The target is an ArpU family transcriptional regulator.

Target sequence: MRKLDKRATKEKVVTILSAYKQLKKIAGEEFVTKVTATYSFEPRSYTGAVNKPLEKYIERQMTAQKMVEDIERGINQVSNAYLRQLLIMKYCKNYDSDIAIYVTLDMSESEFYRELERALLYFAECFKSGSLLVFEGGVGIDELLLDLGELTK

Starting minibinder: DDDDGSASVLLSRLMRLATRLQNKLDRDDDDGDDDDDDDDEDIEELLDEIIEAIKRLWDMATGGSQ

Computed backbone of the complex, before any changes:
């Protein structure tokens, strides 16, 4: 019997979600426009292949965009709209502090952190097929899938 | 002894790099020293370090530990 390790799972979720704002900036059209405008004063714009630094920036932007899409897909799959809202306000929006968030939501501090923990665990179930889930003994979902495969033999 | 804290070390590094990037982006409100040529290279280095730190954290969280 393997129990979910809530603390370890939450830590992995926080790690992933904490990257969202930076990934969004790197992927964002405003940031990309600012960076590409710096390089785009080059005279050969019609050839498309101006220089390698622009290609590197675009590669980073595309990588960040893919990661953003993975995070957003996970958030959107959290079926409870209230918990989705908590994730968005905490990790995707630019509130000054957690206090600003729970004052906005008319929640006590303890209620906010309890509901946030629920939201993080729901996200872990939705993100990339449970890839952030950690079970007792440090076992991930891939190891559980191997165990399930053995049971179906 | 910092091996056990790899994820926390990388998160701390990411947060510091993110602060530096945000400061660069916020300079458009200040009429700071924009006659320097270092802005593009500094931003490029910051982007490299940020995305690499995120990739490592991503791998550690989703499957880097195997």
């Amino acid at each position: 019997m393997r129990k979910l390790d809530k603390r370890a799972t939450k830590e992995k979720v926080v790690t992933i979600l904490s990257a969202y704002k930076q990934l969004k900036k790197i992927a964002g059209e405003e940031f990309v426009t600012k960076v590409t405008a710096t390089y785009s004063f080059e005279p050969r714009s019609y050839t498309g292949a101006v220089n390698k630094p622009l290609e590197k920036y675009i590669e980073r932007q595309m990588t960040a965009q893919k990661m953003v899409e993975d995070i957003e897909r996970g958030i959107n799959q959290v079926s409870n709209a209230y918990l989705r809202q908590l994730l968005i306000m905490k990790y995707c929006k630019n509130y000054d502090s957690d206090i600003a968030i729970y004052v906005t939501l008319d929640m006590s501090e303890s209620e906010f952190y309890r509901e946030l923990e629920r939201a993080l665990l729901y996200f872990a179930e939705c993100f990339k097929s449970g890839s952030l889930l950690v079970f007792e003994g440090g076992v991930g979902i891939d190891e559980l899938l191997l165990d399930l495969g053995e049971l179906t033999k | 002894d910092d091996d056990d804290g790899s994820a926390s070390v990388l998160l701390s590094r990411l947060m510091r790099l993110a602060t530096r990037l945000q400061n660069k982006l916020d300079r458009d409100d200040d009429d700071g020293d924009d006659d320097d040529d270092d802005d593009d290279e500094d931003i490029e280095e910051l982007l490299d370090e940020i995305i690499e730190a995120i990739k490592r954290l991503w791998d550690m969280a989703t499957g880097g530990s195997q």

All structures and changes in binding described here are computed predictions, not laboratory measurements.

Round 1. Binder Leu25 rests on target Phe31, binder Glu44 grazes target Arg60 and nearby residues, and binder Trp58 nestles among target Ile16, Met67, Asp70, Ile71 and Phe127. Does Leu25Met/Glu44Asn/Trp58Phe weaken or strengthen the binder's grip?

Result: It weakens the predicted grip, so the starting design remains the reference, the best so far and the base for new mutations. No reliable binding mode emerges, and no single mutation can be blamed.

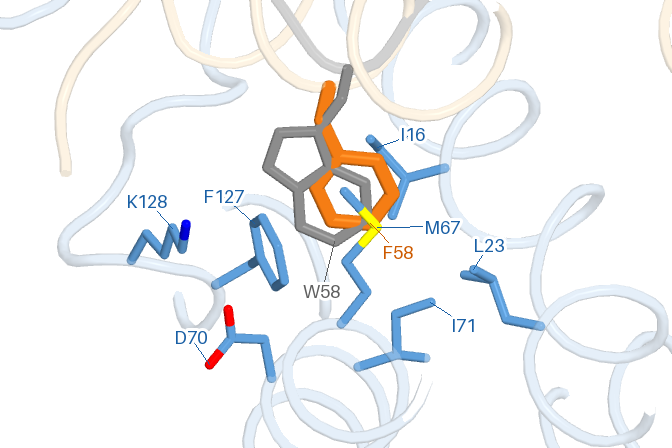
Trp58Phe near target Ile16, Met67 and Phe127, with the old side chain gray, the new one orange and target residues blue. Only one of the repeated predictions is pictured each time, with dashes for its possible hydrogen bonds; the text goes by what most predictions agree on, which may be fewer bonds.

Round 2. Near Trp58's pocket, binder Ala61 touches target Lys12 and Ile16, making a backbone hydrogen bond to the lysine. Is Trp58Phe/Ala61Gln a stronger binder?

Result: No, it is predicted to be weaker. Its placement is uncertain; phenylalanine may underfill the pocket, or glutamine may crowd a close contact.

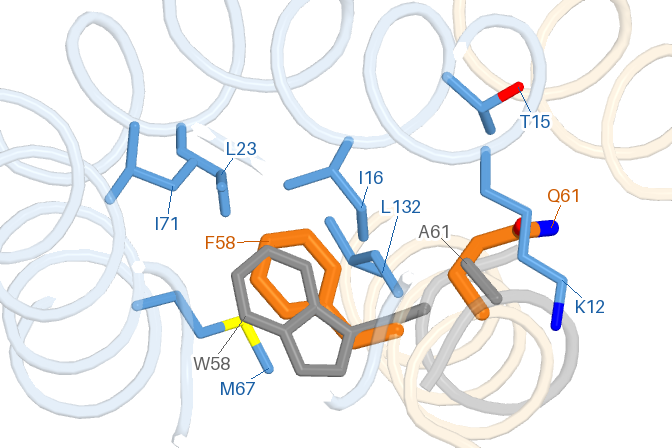
Trp58Phe/Ala61Gln beside target Lys12, Ile16 and Met67.

Round 3. Binder Ile43 and Glu44 brush target Tyr57, while binder Leu57 lies against target Thr15. Is binding impaired by Ile43Ala/Glu44Met/Leu57Ala?

Result: Yes, predicted binding is severely impaired. No dependable complex emerges, perhaps because the alanines remove packing surface.

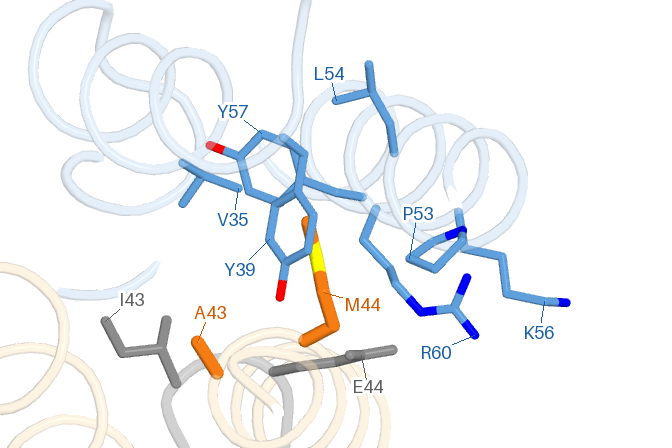
Ile43Ala/Glu44Met near target Tyr39, Tyr57 and Arg60.

Round 4. Binder Trp58 occupies a largely hydrophobic target pocket. If we introduce Trp58Gln alone, should we expect improvement?

Result: No, expect a steep decline. The binder finds no clear position, and smaller, polar glutamine probably cannot replace the broad indole ring.

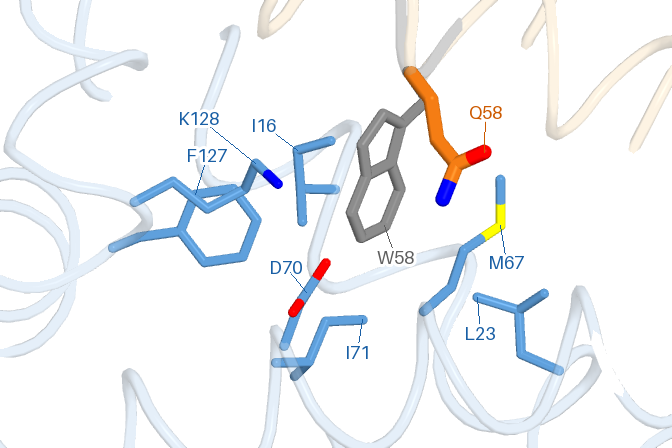
Trp58Gln laid onto the earlier design's pose, among target Ile16, Met67, Ile71 and Phe127.

Round 5. Binder Asp28 has no lasting target contact, and binder Lys55 skims target Thr63 and Met67. Does Asp28Ala/Lys55Met loosen or tighten the grip?

Result: It greatly loosens the predicted grip. The complex becomes uncertain, which those sparse contacts do not explain.

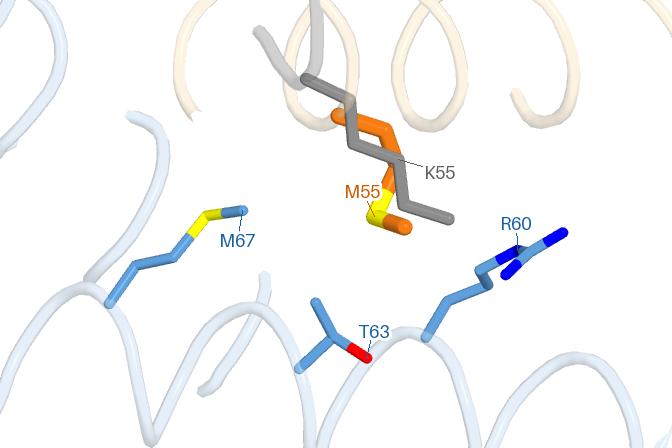
Lys55Met beside target Arg60, Thr63 and Met67.

Round 6. Binder Trp58 fills its pocket, while Ser65, in the binder's tail, just reaches target Lys12. Is Trp58Met/Ser65Glu a stronger binder?

Result: No, it is modelled as far weaker, with no trustworthy placement. Hydrophobicity alone may be insufficient at position 58, though the glutamate could contribute.

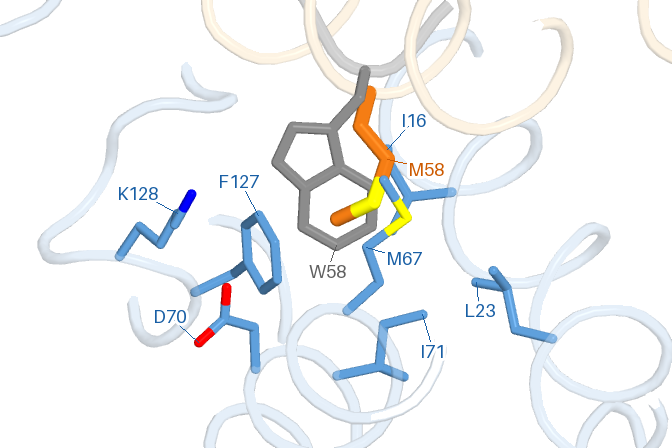
Trp58Met among target Ile16, Met67, Ile71 and Phe127.

Round 7. Binder Asp3 lies in a loop without a steady target partner, and binder Leu57 meets target Thr15. Is binding impaired by Asp3Val/Leu57Met?

Result: Not at all; predicted binding is enhanced, and this becomes the reference. Binder Val3 also lacks a partner, and Met57 keeps the threonine contact. Flexible methionine may fit better, but the contacts do not reveal which mutation helps.

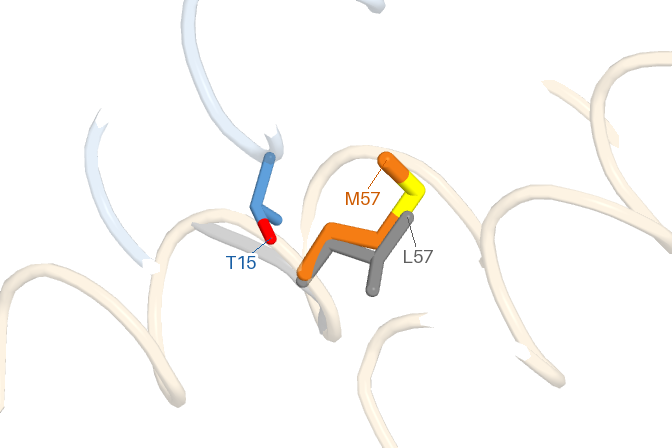
Leu57Met beside target Thr15.

Round 8. In this reference, binder Trp58 retains its pocket contacts and Ser65 has no steady partner. If we introduce Trp58Phe/Ser65Asp, should we expect improvement?

Result: No, expect a large decline. The binding mode is unresolved, plausibly in part because the smaller ring anchors it poorly.

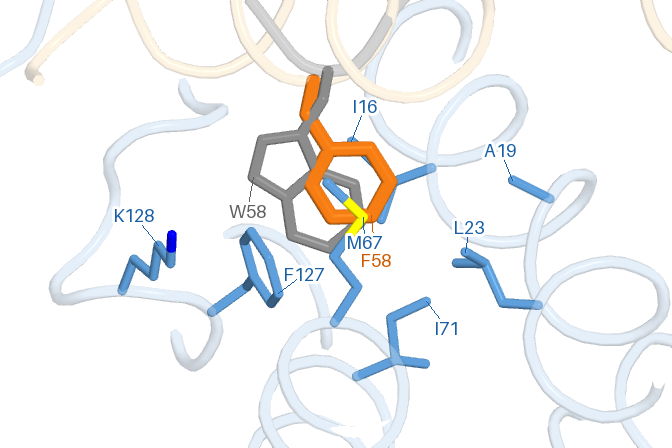
Trp58Phe among target Ile16, Leu23, Met67 and Ile71.

Round 9. Ala18, on the binder's first helix, sits against target Gln22. Does Ala18Asn weaken or strengthen the grip?

Result: It sharply weakens the modelled grip, leaving no convincing arrangement. Asparagine may be too bulky here, and it also favors helices less than alanine does.

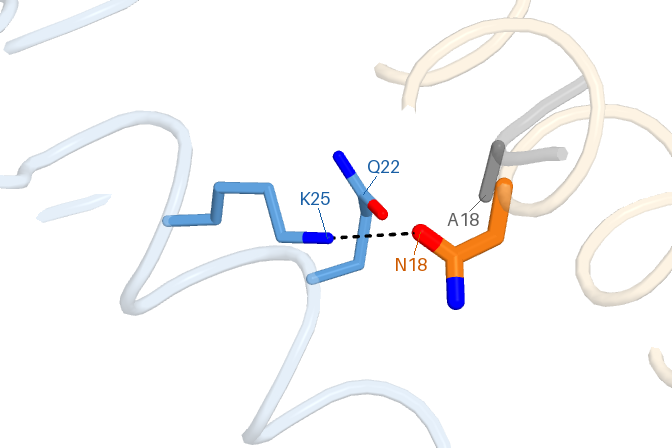
Ala18Asn beside target Gln22 and Lys25.

Round 10. Leu47, on the binder's second helix, contacts target Phe31, Tyr57 and Arg60. Is Leu47Val a stronger binder?

Result: No, it is predicted to be weaker. Valine touches target Ile26 and Phe31 but leaves Tyr57 and Arg60, and binder Glu44 loses its salt bridge to that arginine. Despite some new packing elsewhere, the shorter side chain seems to span this patch less well.

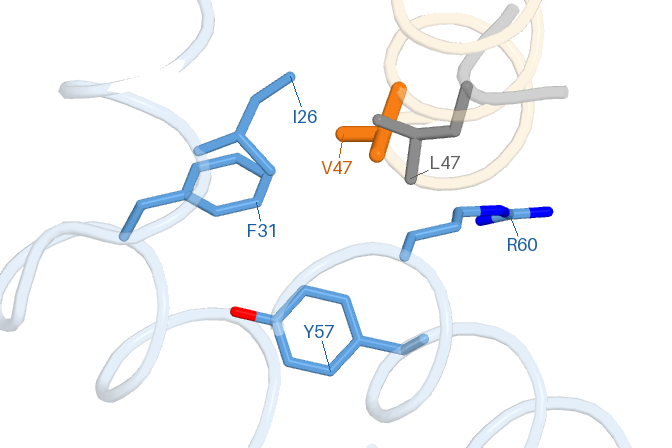
Leu47Val among target Ile26, Phe31, Tyr57 and Arg60.

Round 11. Binder Trp58 reaches across target Ile16, Met67, Asp70, Ile71 and Phe127. Is binding impaired by Trp58Ala?

Result: Yes, computed binding is heavily impaired. No reliable complex remains, presumably because a methyl group leaves the pocket mostly empty.

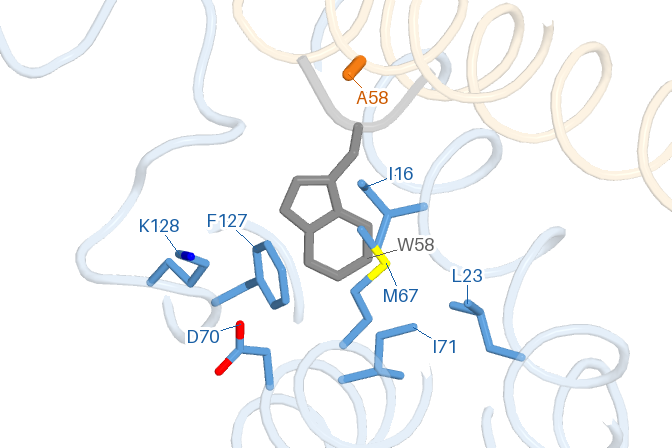
Trp58Ala laid onto the earlier design's pose, among target Ile16, Met67, Ile71 and Phe127.

Round 12. Binder Ile43 makes only glancing contact with target Tyr57. If we introduce Ile43Trp, should we expect improvement?

Result: No, expect a major decline. The binder's position becomes doubtful, suggesting that this lightly touching site has no room for a large ring.

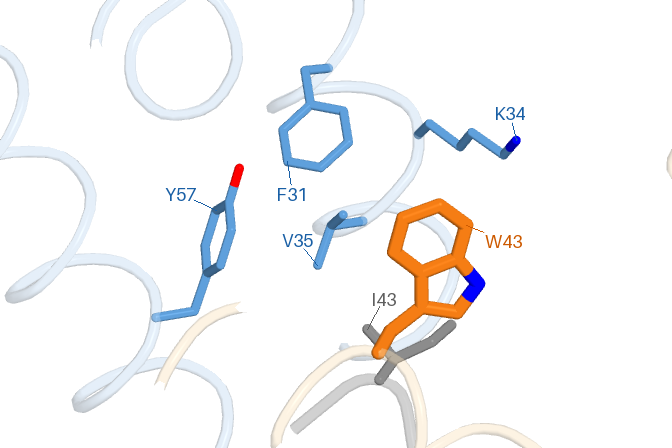
Ile43Trp near target Phe31, Lys34, Val35 and Tyr57.

Round 13. Binder Leu11 touches target Ser18, binder Asp40 has no steady partner, and binder Glu44 forms a salt bridge with target Arg60. Does Leu11Arg/Asp40Ile/Glu44Asn loosen or tighten the grip?

Result: It tightens the predicted grip and becomes the reference. Binder Arg11 meets target Val14, binder Ile40 meets target Thr38, and binder Asn44 hydrogen-bonds to target Arg60. Binder Asp48 also reaches target Lys56. Isoleucine may extend the nonpolar interface, although no mutation is isolated.

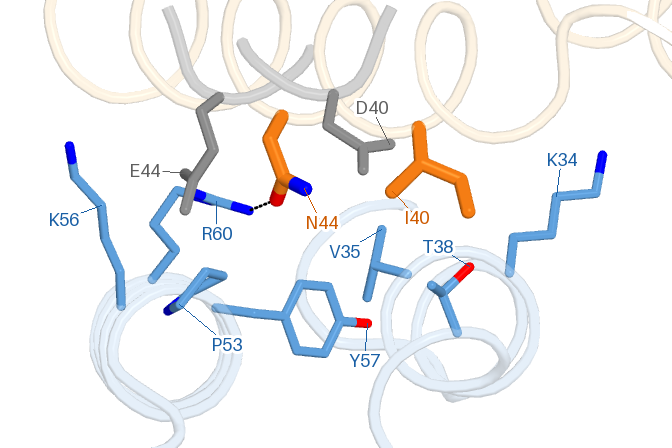
Asp40Ile/Glu44Asn near target Thr38, Tyr57 and Arg60.

Round 14. Binder Leu47 contacts target Phe31, Tyr57 and Arg60, binder Trp58 holds its pocket, and binder Ser65 grazes target Lys12 and Glu143. Is Leu47Val/Trp58Phe/Ser65Asp a stronger binder?

Result: No, it is predicted to be much weaker. Valine keeps leucine's partners and adds target Ile26, while aspartate has none. Phenylalanine gains target Leu23 but loses Asp70 and Phe127. Incomplete pocket filling is a plausible cause, though contacts also shift elsewhere.

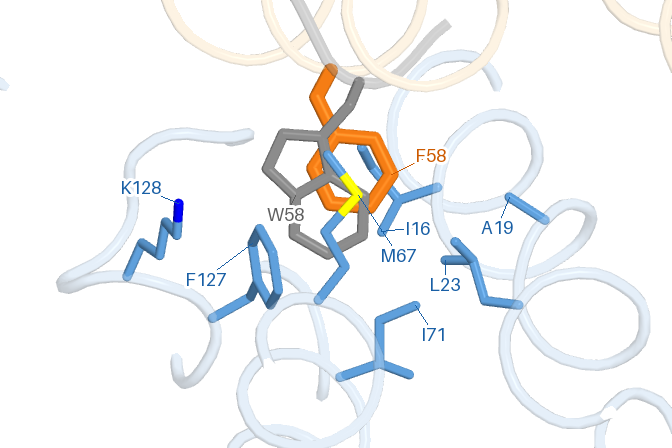
Trp58Phe among target Ile16, Leu23, Met67 and Phe127.

Round 15. Binder Ile51, in the second helix, leans on target Arg60. Is binding impaired by Ile51Leu?

Result: Not at all; modelled binding is enhanced, giving a new reference. Leucine touches target Arg60 and Thr63. Binder Ile40 gains packing with target Val35 and Tyr57, plus a backbone hydrogen bond to the tyrosine, while some first-helix contacts disappear. Leucine's different branching may seat the second helix better.

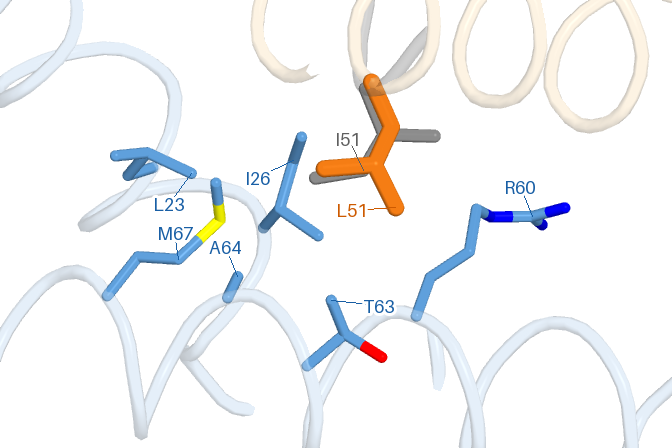
Ile51Leu beside target Arg60, Thr63 and Met67.

Round 16. Binder Asp34 lies in a loop with no steady partner, and binder Leu47 now contacts target Ile26, Phe31, Tyr57 and Arg60. If we introduce Asp34Glu/Leu47Val, should we expect improvement?

Result: No, expect a sharp decline. Glutamate finds no partner, valine loses both aromatic neighbors, and binder Ile40 lets go of target Val35 and Tyr57. Shortening residue 47 may unsettle this whole stretch.

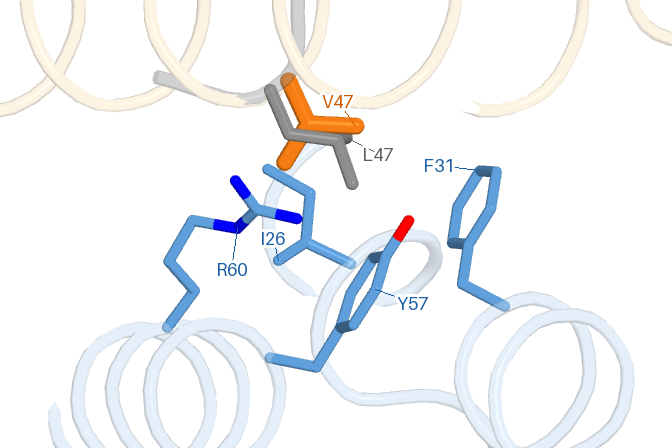
Leu47Val near target Ile26, Phe31, Tyr57 and Arg60.

Round 17. Binder Asp4 lies near the like-charged target Glu11, binder Leu47 holds the same patch, and binder Ser65 lacks a steady contact. Does Asp4Ser/Leu47Val/Ser65Asp weaken or strengthen the grip?

Result: It greatly weakens the predicted grip. Neither new loop residue engages the target, and binder Val47 and Ile40 both lose target Tyr57. Any relief of charge repulsion is apparently outweighed.

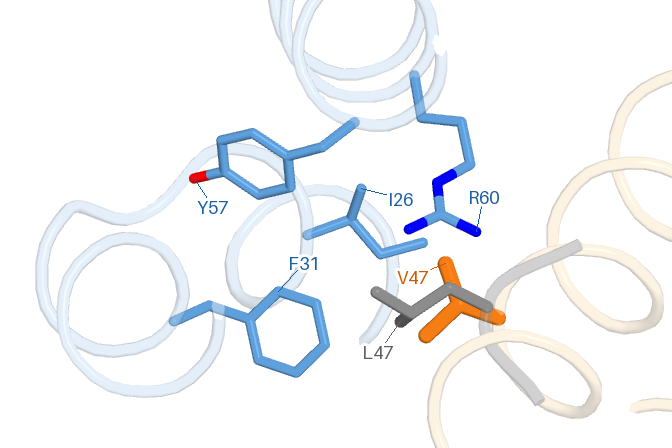
Leu47Val with target Ile26, Phe31, Tyr57 and Arg60.

Round 18. Binder Thr62, near the end of the second helix, lightly touches target Ile16, Phe127, Ser131 and Leu132. Is Thr62Ile a stronger binder?

Result: No, it is computed to be weaker. Isoleucine packs against target Ile16, Phe127 and Lys128, and binder Gln22 regains a hydrogen bond to target Lys25, so the contacts leave the decline unexplained.

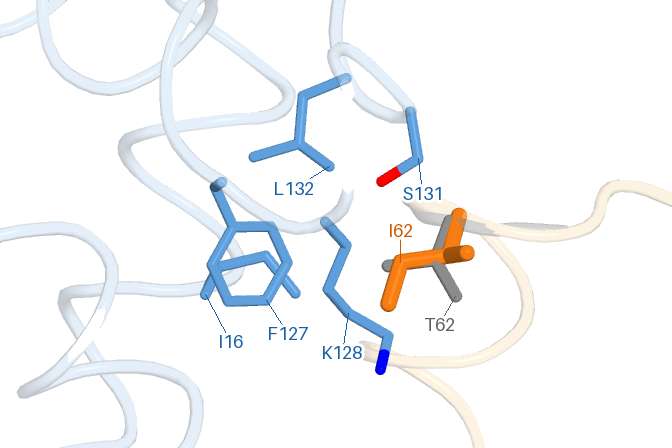
Thr62Ile beside target Ile16, Phe127 and Lys128.

Round 19. Binder Lys55 only skims target Thr63 and Met67. Is binding impaired by Lys55Met alone?

Result: Yes, predicted binding is severely impaired. Methionine settles against target Met67, but binder Ile40 loses target Tyr57 and binder Ile43 loses target Lys34. The local gain may shift the helix at the expense of distant contacts.

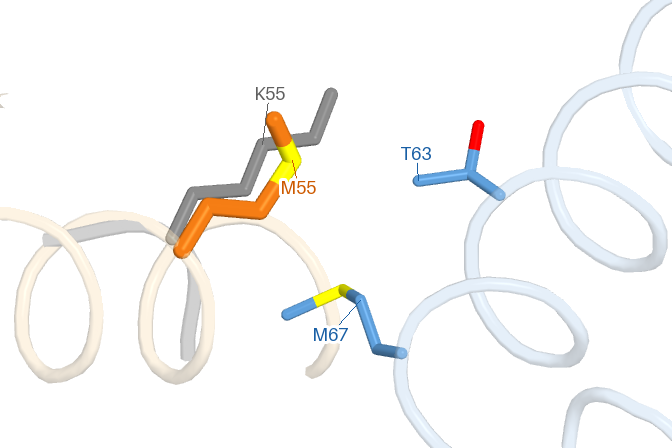
Lys55Met beside target Thr63 and Met67.

The best design is the reference from round 15, which carries Asp3Val/Leu11Arg/Asp40Ile/Glu44Asn/Ile51Leu/Leu57Met. Its complex is modelled with confidence, and it is predicted to bind far better than the start.

Final sequence: DDVDGSASVLRSRLMRLATRLQNKLDRDDDDGDDDDDDDIEDINELLDEILEAIKRMWDMATGGSQ

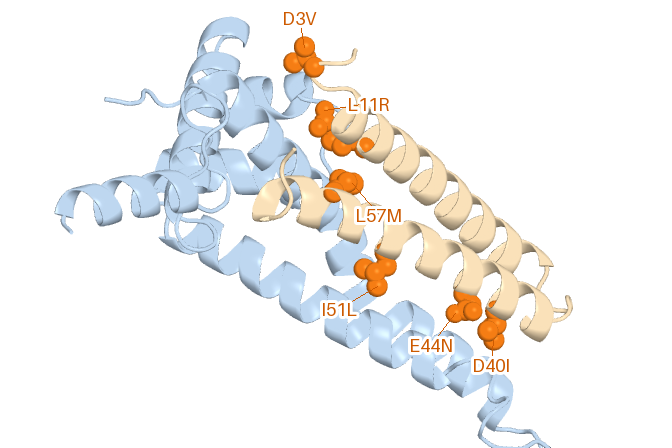
The whole final complex, with the target pale blue, the binder pale orange and side chains that differ from the start as orange spheres.

The predictions favor a binder whose second helix carries most of the interface. It needs tryptophan's large ring at 58, against target Ile16, Met67, Ile71 and Phe127: every variant with a smaller residue there fares worse. Leucine is preferred to valine at 47, where it spans target Ile26, Phe31, Tyr57 and Arg60, and to isoleucine at 51, beside target Arg60 and Thr63. On the first helix, small Ala18 suits the contact with target Gln22.

Other preferences rest on combined mutations and are less certain. The binder's nonpolar Ile40 and polar Asn44 engage the region around target Tyr57, its Met57 and Arg11 meet target Thr15 through packing and a hydrogen bond respectively, and its small Ala61 fits against target Lys12 and Ile16. Binder Asp48, never varied, forms salt bridges with target Lys56 and Arg60.

The predictions argue against shrinking binder residues 47 or 58, and against asparagine at 18, tryptophan at 43, methionine at 55 and isoleucine at 62. The last three show that adding hydrophobic surface at a lightly touching position can cost more predicted binding than it gains.